Mutations in an antibody Fv against a primate CUB domain-containing protein

The surface that this Fv covered on its target, a primate CUB domain-containing protein, was a stretch of strands and adjoining loops, rich in aromatic side chains with charged ones set among them.

Target: MRLSRAFAWPLLCSIATTVKAPFATAPSDCGGHYTDEYGRIFNYAGPKTECVWIIELNPGEIVTVAIPDLKGFACGKEYVEVLDGPPGSESLDRICKAFSTFYYSSSNIITIKYSREPSHPPTFFEIYYFVDAWSTH

Starting Fv: VH: QVQLVQSGAEVKKPGASVKVSCKASGYTSNLKIIEWVRQAPRQGLEWMGEILLDRPAKRLNQKFKDRVTMTRDTSTSTVYMELSSLRSEDTAVYYCARYKVGVGFDYWGQGTLVTVSS VL: DIVMTQTPLSLSVTPGQPASISCRSSQSLLVAPGVNLLYWYLHKPGQPPQLLIYEGSNRASGVPDRFSGSGSGTDFTLKISRVEAEDVGVYYCMQYLQYPVTFGGGTKVEIK

Here is the predicted structure of the unmutated complex.
Amino acid sequence: MRLSRAFAWPLLCSIATTVKAPFATAPSDCGGHYTDEYGRIFNYAGPKTECVWIIELNPGEIVTVAIPDLKGFACGKEYVEVLDGPPGSESLDRICKAFSTFYYSSSNIITIKYSREPSHPPTFFEIYYFVDAWSTH
Amino acid sequence: QVQLVQSGAEVKKPGASVKVSCKASGYTSNLKIIEWVRQAPRQGLEWMGEILLDRPAKRLNQKFKDRVTMTRDTSTSTVYMELSSLRSEDTAVYYCARYKVGVGFDYWGQGTLVTVSS
Amino acid sequence: DIVMTQTPLSLSVTPGQPASISCRSSQSLLVAPGVNLLYWYLHKPGQPPQLLIYEGSNRASGVPDRFSGSGSGTDFTLKISRVEAEDVGVYYCMQYLQYPVTFGGGTKVEIK
Repeated sequence: MRLSRAFAWPLLCSIATTVKAPFATAPSDCGGHYTDEYGRIFNYAGPKTECVWIIELNPGEIVTVAIPDLKGFACGKEYVEVLDGPPGSESLDRICKAFSTFYYSSSNIITIKYSREPSHPPTFFEIYYFVDAWSTH
Repeated sequence: QVQLVQSGAEVKKPGASVKVSCKASGYTSNLKIIEWVRQAPRQGLEWMGEILLDRPAKRLNQKFKDRVTMTRDTSTSTVYMELSSLRSEDTAVYYCARYKVGVGFDYWGQGTLVTVSS
Repeated sequence: DIVMTQTPLSLSVTPGQPASISCRSSQSLLVAPGVNLLYWYLHKPGQPPQLLIYEGSNRASGVPDRFSGSGSGTDFTLKISRVEAEDVGVYYCMQYLQYPVTFGGGTKVEIK
């Protein structure tokens, strides 16, 4: 009974558990699963090069993702990708620059991916998500 | 230029409620995050919660969850913090502040003194 | 909750002399190489708090270069290279990594 589908999970957590590298053990891991109606996602500061955050609200709710900026991102060496649904879903965008950029899901799930070249250190970001206004009525 | 203008000082009795307003202007960001922080006499700063002006999203300090309500009026660009069941230890200056992503609480309201006395 | 511990509780400083304030967090605030979610504020008498340092070591707009922040992980320091009369007030560190947002207990700086 192993992992399965819906997930690129193994990729994310396939672990370069070589996190034995000491420095930057961030409190948030390389990825995660978020169910609060409002939250913040910070980038992972460790050795893994691909991270996936899954935002899953209640059925019938729509997720809004806000990316205020991606300051300091090295285009061509790292990016953020937003998927409309679970891992493997259609990409809404793949970006290395943002200024007050918003994405909207078609369902209750949206996925955020971060990817970087192994030689490029991770760049910090803050990404916000919240339930869409109309879906709370 | 961002400005945060708060409502005036209030005097309340124990058990009452107070509602402090914070009107925001001059924002250029599409993500308007407003923080509420208080300071009791001879005490430190204490975070009460945050609310988005332009989205139905907020996060309250669980210390106050049953006594704090935060609301917004987008038509007047105003957020509100209401504290109920007031006690003498709620006497404090209440501040709203803007969180600028990647920077911090860079603009603060002038403060609202709330005095709770019998 | 992340506990923020400041020392000393107060400083009395001769004008022109340096001052140093320590802040320790109960958990690491490091979120990326060189990025700690630690902030320093000055609360002057009669004014709202003022942001001095953001993300551990960056000076906020308009803050004089005599203020500097350093440290990483759990141990942070605010330094004032030469204290001036206008620097009087209470200094607070803050973490923005986890809810609830928490402040240090404050360090009062006075002129001798």

All structures and outcomes here were computed rather than measured, each effect coming from a comparison of predicted interfaces. Binder residues carry HC or LC for the heavy or light chain, and residues without a prefix belong to the target. Numbering is sequential along each chain. Each mutant was made from, and compared with, the best design so far, called the reference.

1. Phenylalanine in place of LC Leu37, with methionine in place of LC Leu97, left predicted binding about the same. The ring kept the leucine's contacts with Phe42 and Phe124 and also reached Glu126, while the methionine held Phe42 but lost Pro27. These exchanges of one hydrophobic side chain for another were not kept.

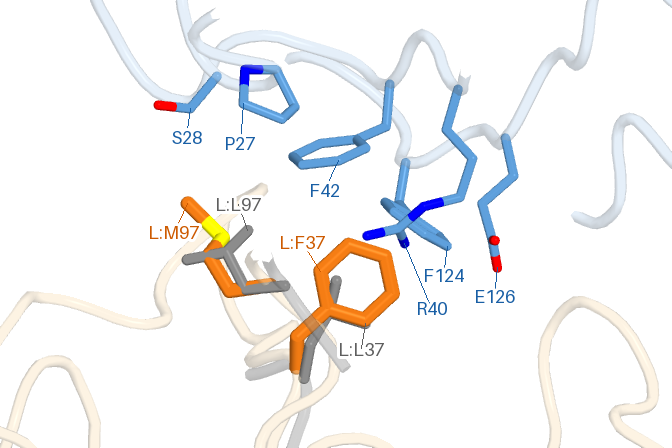
Phenylalanine in place of LC Leu37 and methionine in place of LC Leu97 near Pro27, Phe42 and Phe124, with old side chains gray, new ones orange and target residues blue. Throughout, dashed lines are the polar contacts of just the one model drawn; the discussion ignores those that don't recur across predictions.

2. With tyrosine in place of HC Gly102 and serine in place of HC Val103, predicted binding was stronger. The glycine, in CDR-H3, had offered only a backbone hydrogen bond to Glu126. The tyrosine lay against Asp69, Lys71, Phe124, Phe125 and Glu126, and hydrogen-bonded to the backbones of Asp69 and Glu126. HC position 103 made no steady contact before or after, so the ring is the likelier cause, though it was not tested alone. This mutant became the reference.

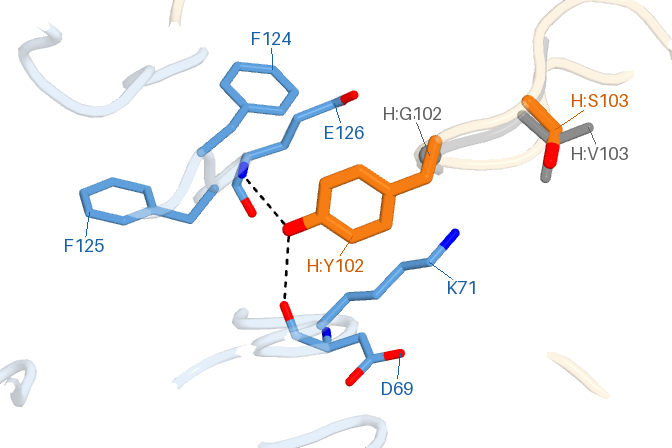
Tyrosine in place of HC Gly102 and serine in place of HC Val103, with Asp69, Phe124 and Glu126.

3. Histidine in place of HC Tyr102 and phenylalanine in place of LC Tyr99 weakened predicted binding. The histidine bonded to Asp69 and touched Lys71 and Phe124, but no longer reached Phe125 or Glu126. The phenylalanine stayed against Arg40 and met Phe23, but lacked the hydroxyl to bond with Arg40. Either loss could have mattered, and both mutations were dropped.

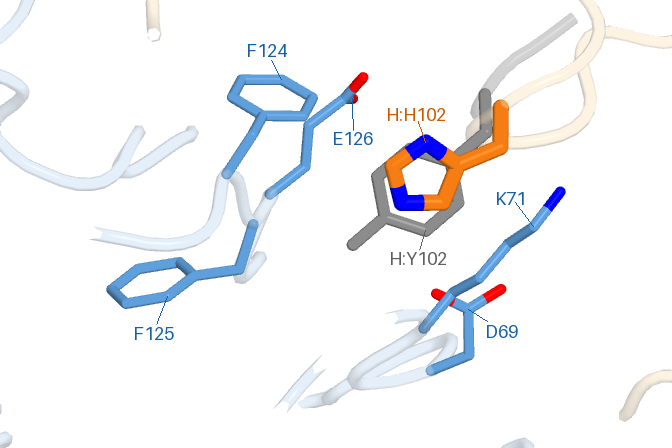
Histidine in place of HC Tyr102, with Asp69, Lys71 and Phe124.

4. Asparagine in place of LC Pro33 strengthened predicted binding. Where the proline had simply rested on Pro122, the asparagine made a backbone-to-backbone hydrogen bond with it and touched Thr123. Neighbouring LC Ala32 gained a similar bond with Asn43, and HC Leu31 met Phe130. Proline has no amide hydrogen and restricts the main chain, so replacing it probably let CDR-L1 pair with the target's loops. The mutation was carried forward.

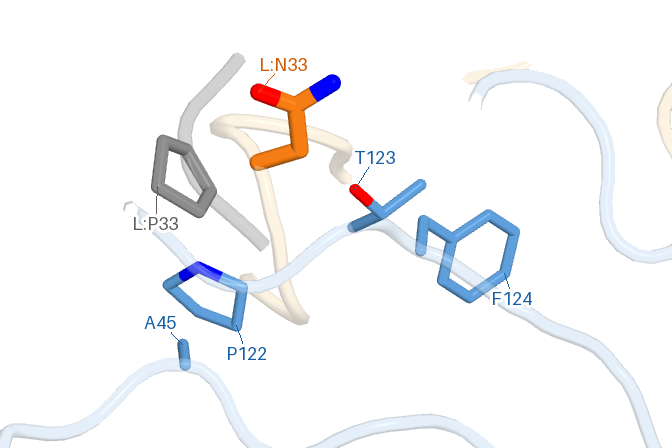
Asparagine in place of LC Pro33, with Pro122 and Thr123.

5. Predicted binding was essentially unchanged by aspartate in place of HC Asn30. These similarly shaped side chains both hydrogen-bonded to Ser100 and touched the target's Phe102. The added charge and closer contact with Ser100 brought no evident benefit, so the asparagine stayed.

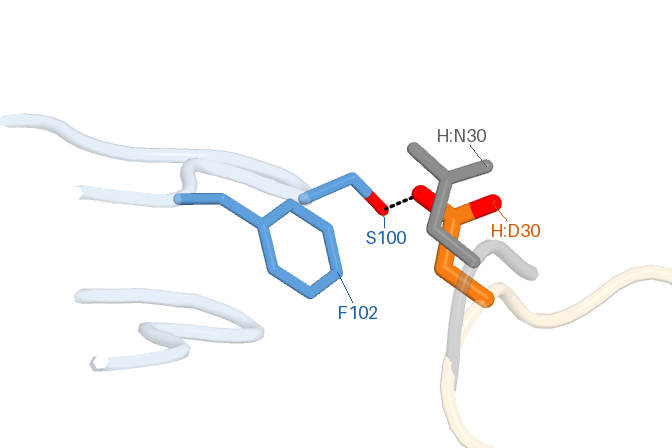
Aspartate in place of HC Asn30, with the target's Ser100 and Phe102.

6. Aspartate in place of LC Leu97, together with tryptophan in place of LC Tyr99, made little difference to predicted binding. The aspartate largely withdrew from Pro27 and Phe42. The tryptophan gave up the hydrogen bond to Arg40 but spread across Tyr38, Gly39 and Arg40. Gains and losses may have cancelled, and the reference stood.

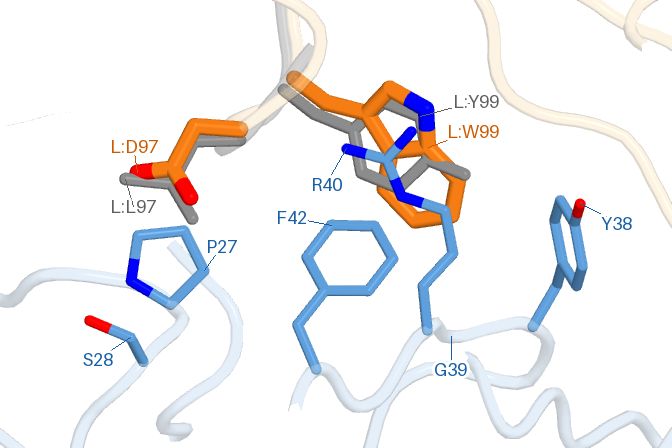
Aspartate in place of LC Leu97 and tryptophan in place of LC Tyr99, with Pro27, Tyr38, Arg40 and Phe42.

7. The mutant with threonine in place of HC Tyr102 and glutamate in place of LC Leu30 had weaker predicted binding. The threonine retained Phe124 and the bond from its own backbone to Glu126, but lost Asp69, Phe125 and the bonds to the target's backbone. LC position 30 only grazed Ser28 and Ala45 in either form, which points to the missing ring as the probable cause. Neither mutation was kept.

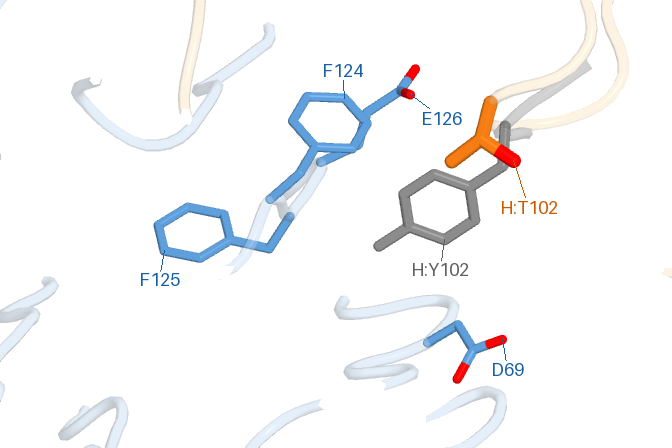
Threonine in place of HC Tyr102, with Asp69, Phe124, Phe125 and Glu126.

8. With aspartate in place of LC Gln98, predicted binding stayed level. The glutamine had brushed Pro27 and Arg40. The aspartate settled against Pro27 but formed no salt bridge with the arginine, and it was not carried forward.

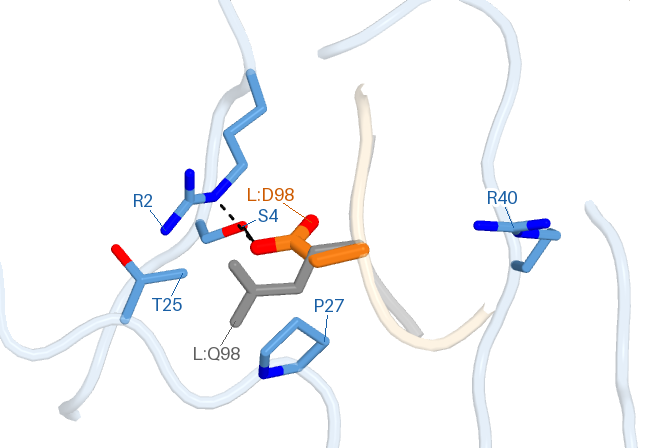
Aspartate in place of LC Gln98, with Pro27 and Arg40.

9. Tyrosine in place of HC Arg55 and glycine in place of HC Ala57 gave stronger predicted binding. Like the arginine, this CDR-H2 tyrosine lay against the target's Phe102 and Phe130, while the glycine lost Phe130 and kept only a faint contact with Tyr38. A neutral ring may suit the phenylalanines better than a charged group, and glycine may have eased the loop's fit, but the effects were not separated. Both mutations entered the reference.

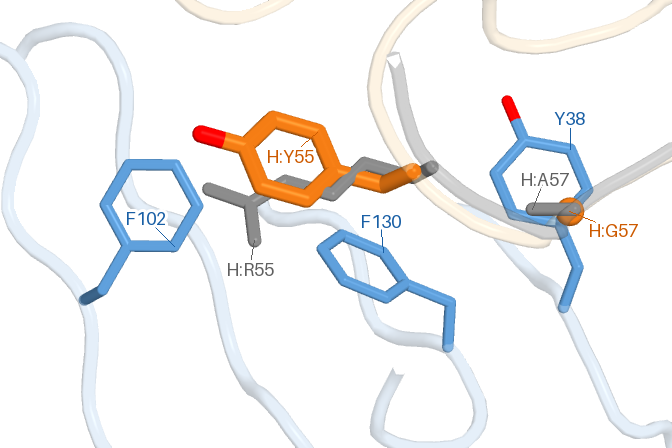
Tyrosine in place of HC Arg55 and glycine in place of HC Ala57, with the target's Tyr38, Phe102 and Phe130.

10. Predicted binding was weaker with tyrosine in place of LC Ala32. The new residue reached Ala45 and Thr123 and bonded to the backbone of Pro122. However, the alanine's main-chain bond with Asn43 disappeared, as did that of LC Asn33 with Pro122, along with bonds from the HC Tyr102 backbone to Glu126 and the LC Tyr96 side chain to Arg40. The bulk probably displaced a close-fitting loop, and the alanine was retained.

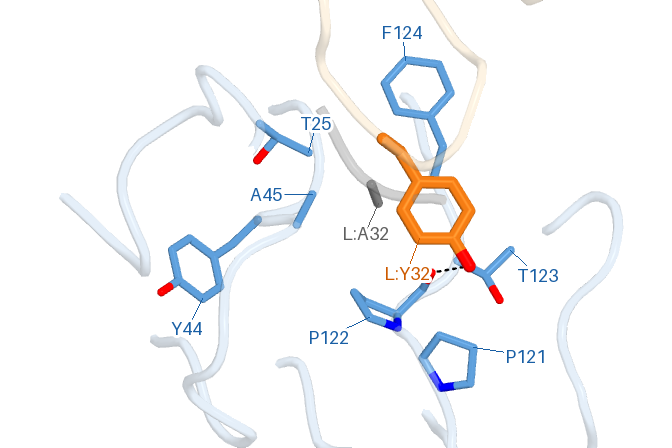
Tyrosine in place of LC Ala32, with Ala45, Pro122, Thr123 and Phe124.

11. Serine in place of LC Tyr96 had no clear effect on predicted binding. The ring's contacts with Arg40 and Phe42 and its hydrogen bond to Arg40 were lost, while the backbone bond to Arg40 survived. The main chain may therefore be what counts here. The reference kept its tyrosine.

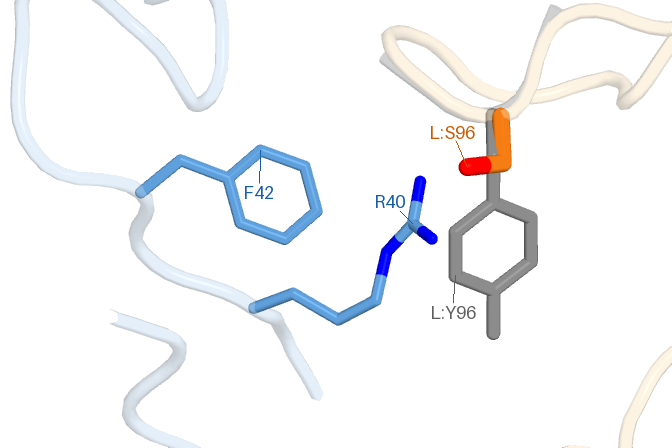
Serine in place of LC Tyr96, with Arg40 and Phe42.

12. Glutamate in place of HC Arg59, combined with leucine in place of HC Val101, made predicted binding weaker. The arginine had formed a salt bridge with Asp36 and a hydrogen bond to the backbone of Tyr38, and the glutamate made neither. The leucine touched Pro68, Glu126 and Tyr128 just as the valine had. The charge reversal is the more plausible explanation, though the leucine's extra bulk cannot be excluded. The mutant was set aside.

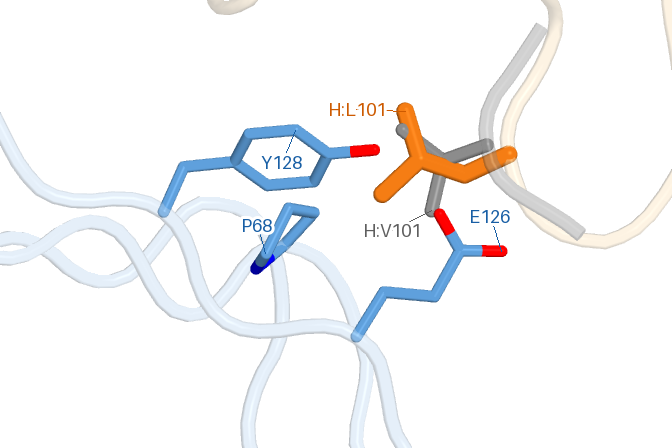
Leucine in place of HC Val101, with Pro68, Glu126 and Tyr128.

13. With histidine in place of HC Val101 and serine in place of LC Val31, predicted binding weakened. The histidine held Pro68 but lost Glu126 and Tyr128, suggesting that a polar ring fitted poorly where the valine had sat. The serine kept Phe124 and added a bond to the backbone of Asn43, though it offered less hydrophobic surface. Both valines remained in the reference.

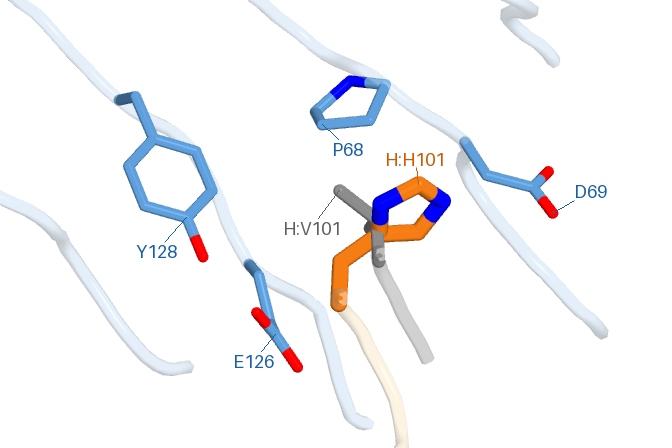
Histidine in place of HC Val101, with Pro68, Glu126 and Tyr128.

14. Alanine in place of HC Gly57 and arginine in place of HC Tyr99 left predicted binding much as it was. The alanine recovered its contacts with Tyr38 and Phe130. The arginine exchanged the tyrosine's hydrogen bond to Glu126 for a salt bridge and also bonded to Tyr128. The cost of burying a charge may have offset these gains, and the pair was not adopted.

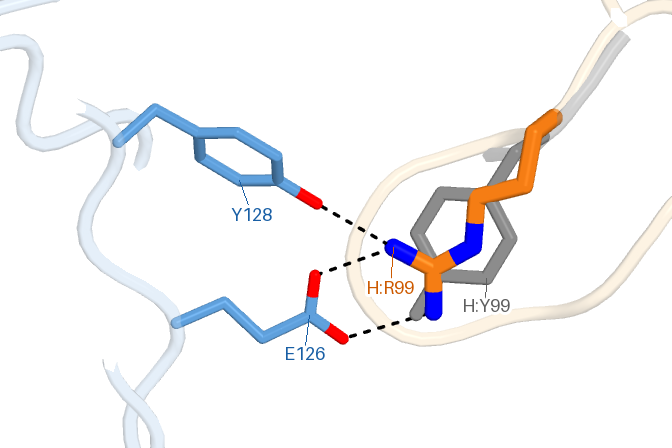
Arginine in place of HC Tyr99, with Glu126 and Tyr128.

15. Predicted binding held steady with glycine in place of LC Leu97. In this reference the leucine only skimmed Arg40 and Phe42, as did the glycine, so there was apparently little to lose. The leucine stayed.

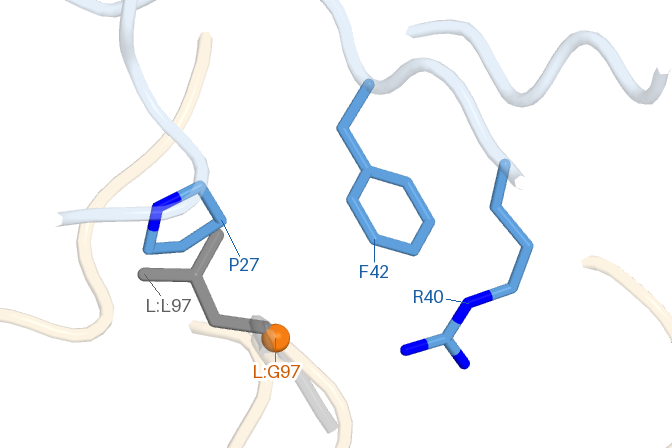
Glycine in place of LC Leu97, with Pro27, Arg40 and Phe42.

16. Threonine in place of HC Gly57 led to weaker predicted binding and was not kept. It touched Tyr38 and Phe130 more fully than the glycine, so the contacts do not explain the result. Since alanine had been tolerated in mutant 14, albeit alongside another mutation, a branched side chain may have strained the loop.

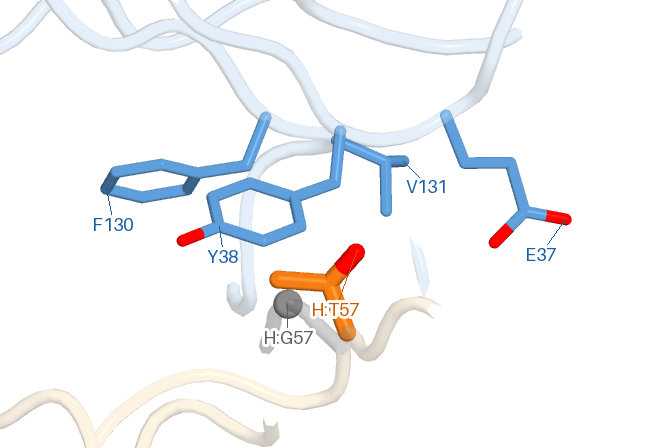
Threonine in place of HC Gly57, with Tyr38 and Phe130.

The best design overall was mutant 9, with far stronger predicted binding than the start. It carried HC Tyr55, HC Gly57, HC Tyr102, HC Ser103 and LC Asn33.

Final Fv: VH: QVQLVQSGAEVKKPGASVKVSCKASGYTSNLKIIEWVRQAPRQGLEWMGEILLDYPGKRLNQKFKDRVTMTRDTSTSTVYMELSSLRSEDTAVYYCARYKVYSGFDYWGQGTLVTVSS VL: DIVMTQTPLSLSVTPGQPASISCRSSQSLLVANGVNLLYWYLHKPGQPPQLLIYEGSNRASGVPDRFSGSGSGTDFTLKISRVEAEDVGVYYCMQYLQYPVTFGGGTKVEIK

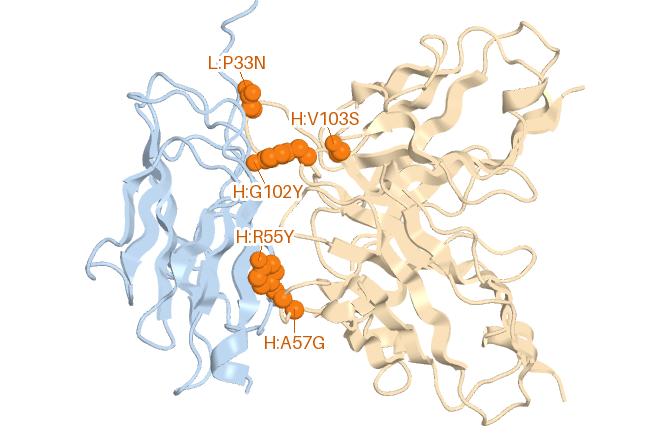
The whole final complex, with the target pale blue, the binder pale orange and side chains that differ from the start as orange spheres.

Against this target, the predictions favored a tyrosine at HC 102, spanning Asp69 and the segment from Phe124 to Glu126, beside a compact hydrophobic valine at HC 101. In CDR-H2 they favored tyrosine at HC 55 against the target's phenylalanines, paired with a very small residue at HC 57, and arginine at HC 59 facing Asp36. In CDR-L1, alanine at LC 32 and asparagine at LC 33 allowed main-chain bonds with Asn43 and Pro122, whereas LC 96 to 98 tolerated quite different side chains. The choices to avoid were a bulky ring at LC 32, proline at LC 33 and threonine at HC 57. Less certainly, because they came only in double mutants, the predictions also disfavored smaller residues at HC 102, larger ones at HC 101 and an acid at HC 59.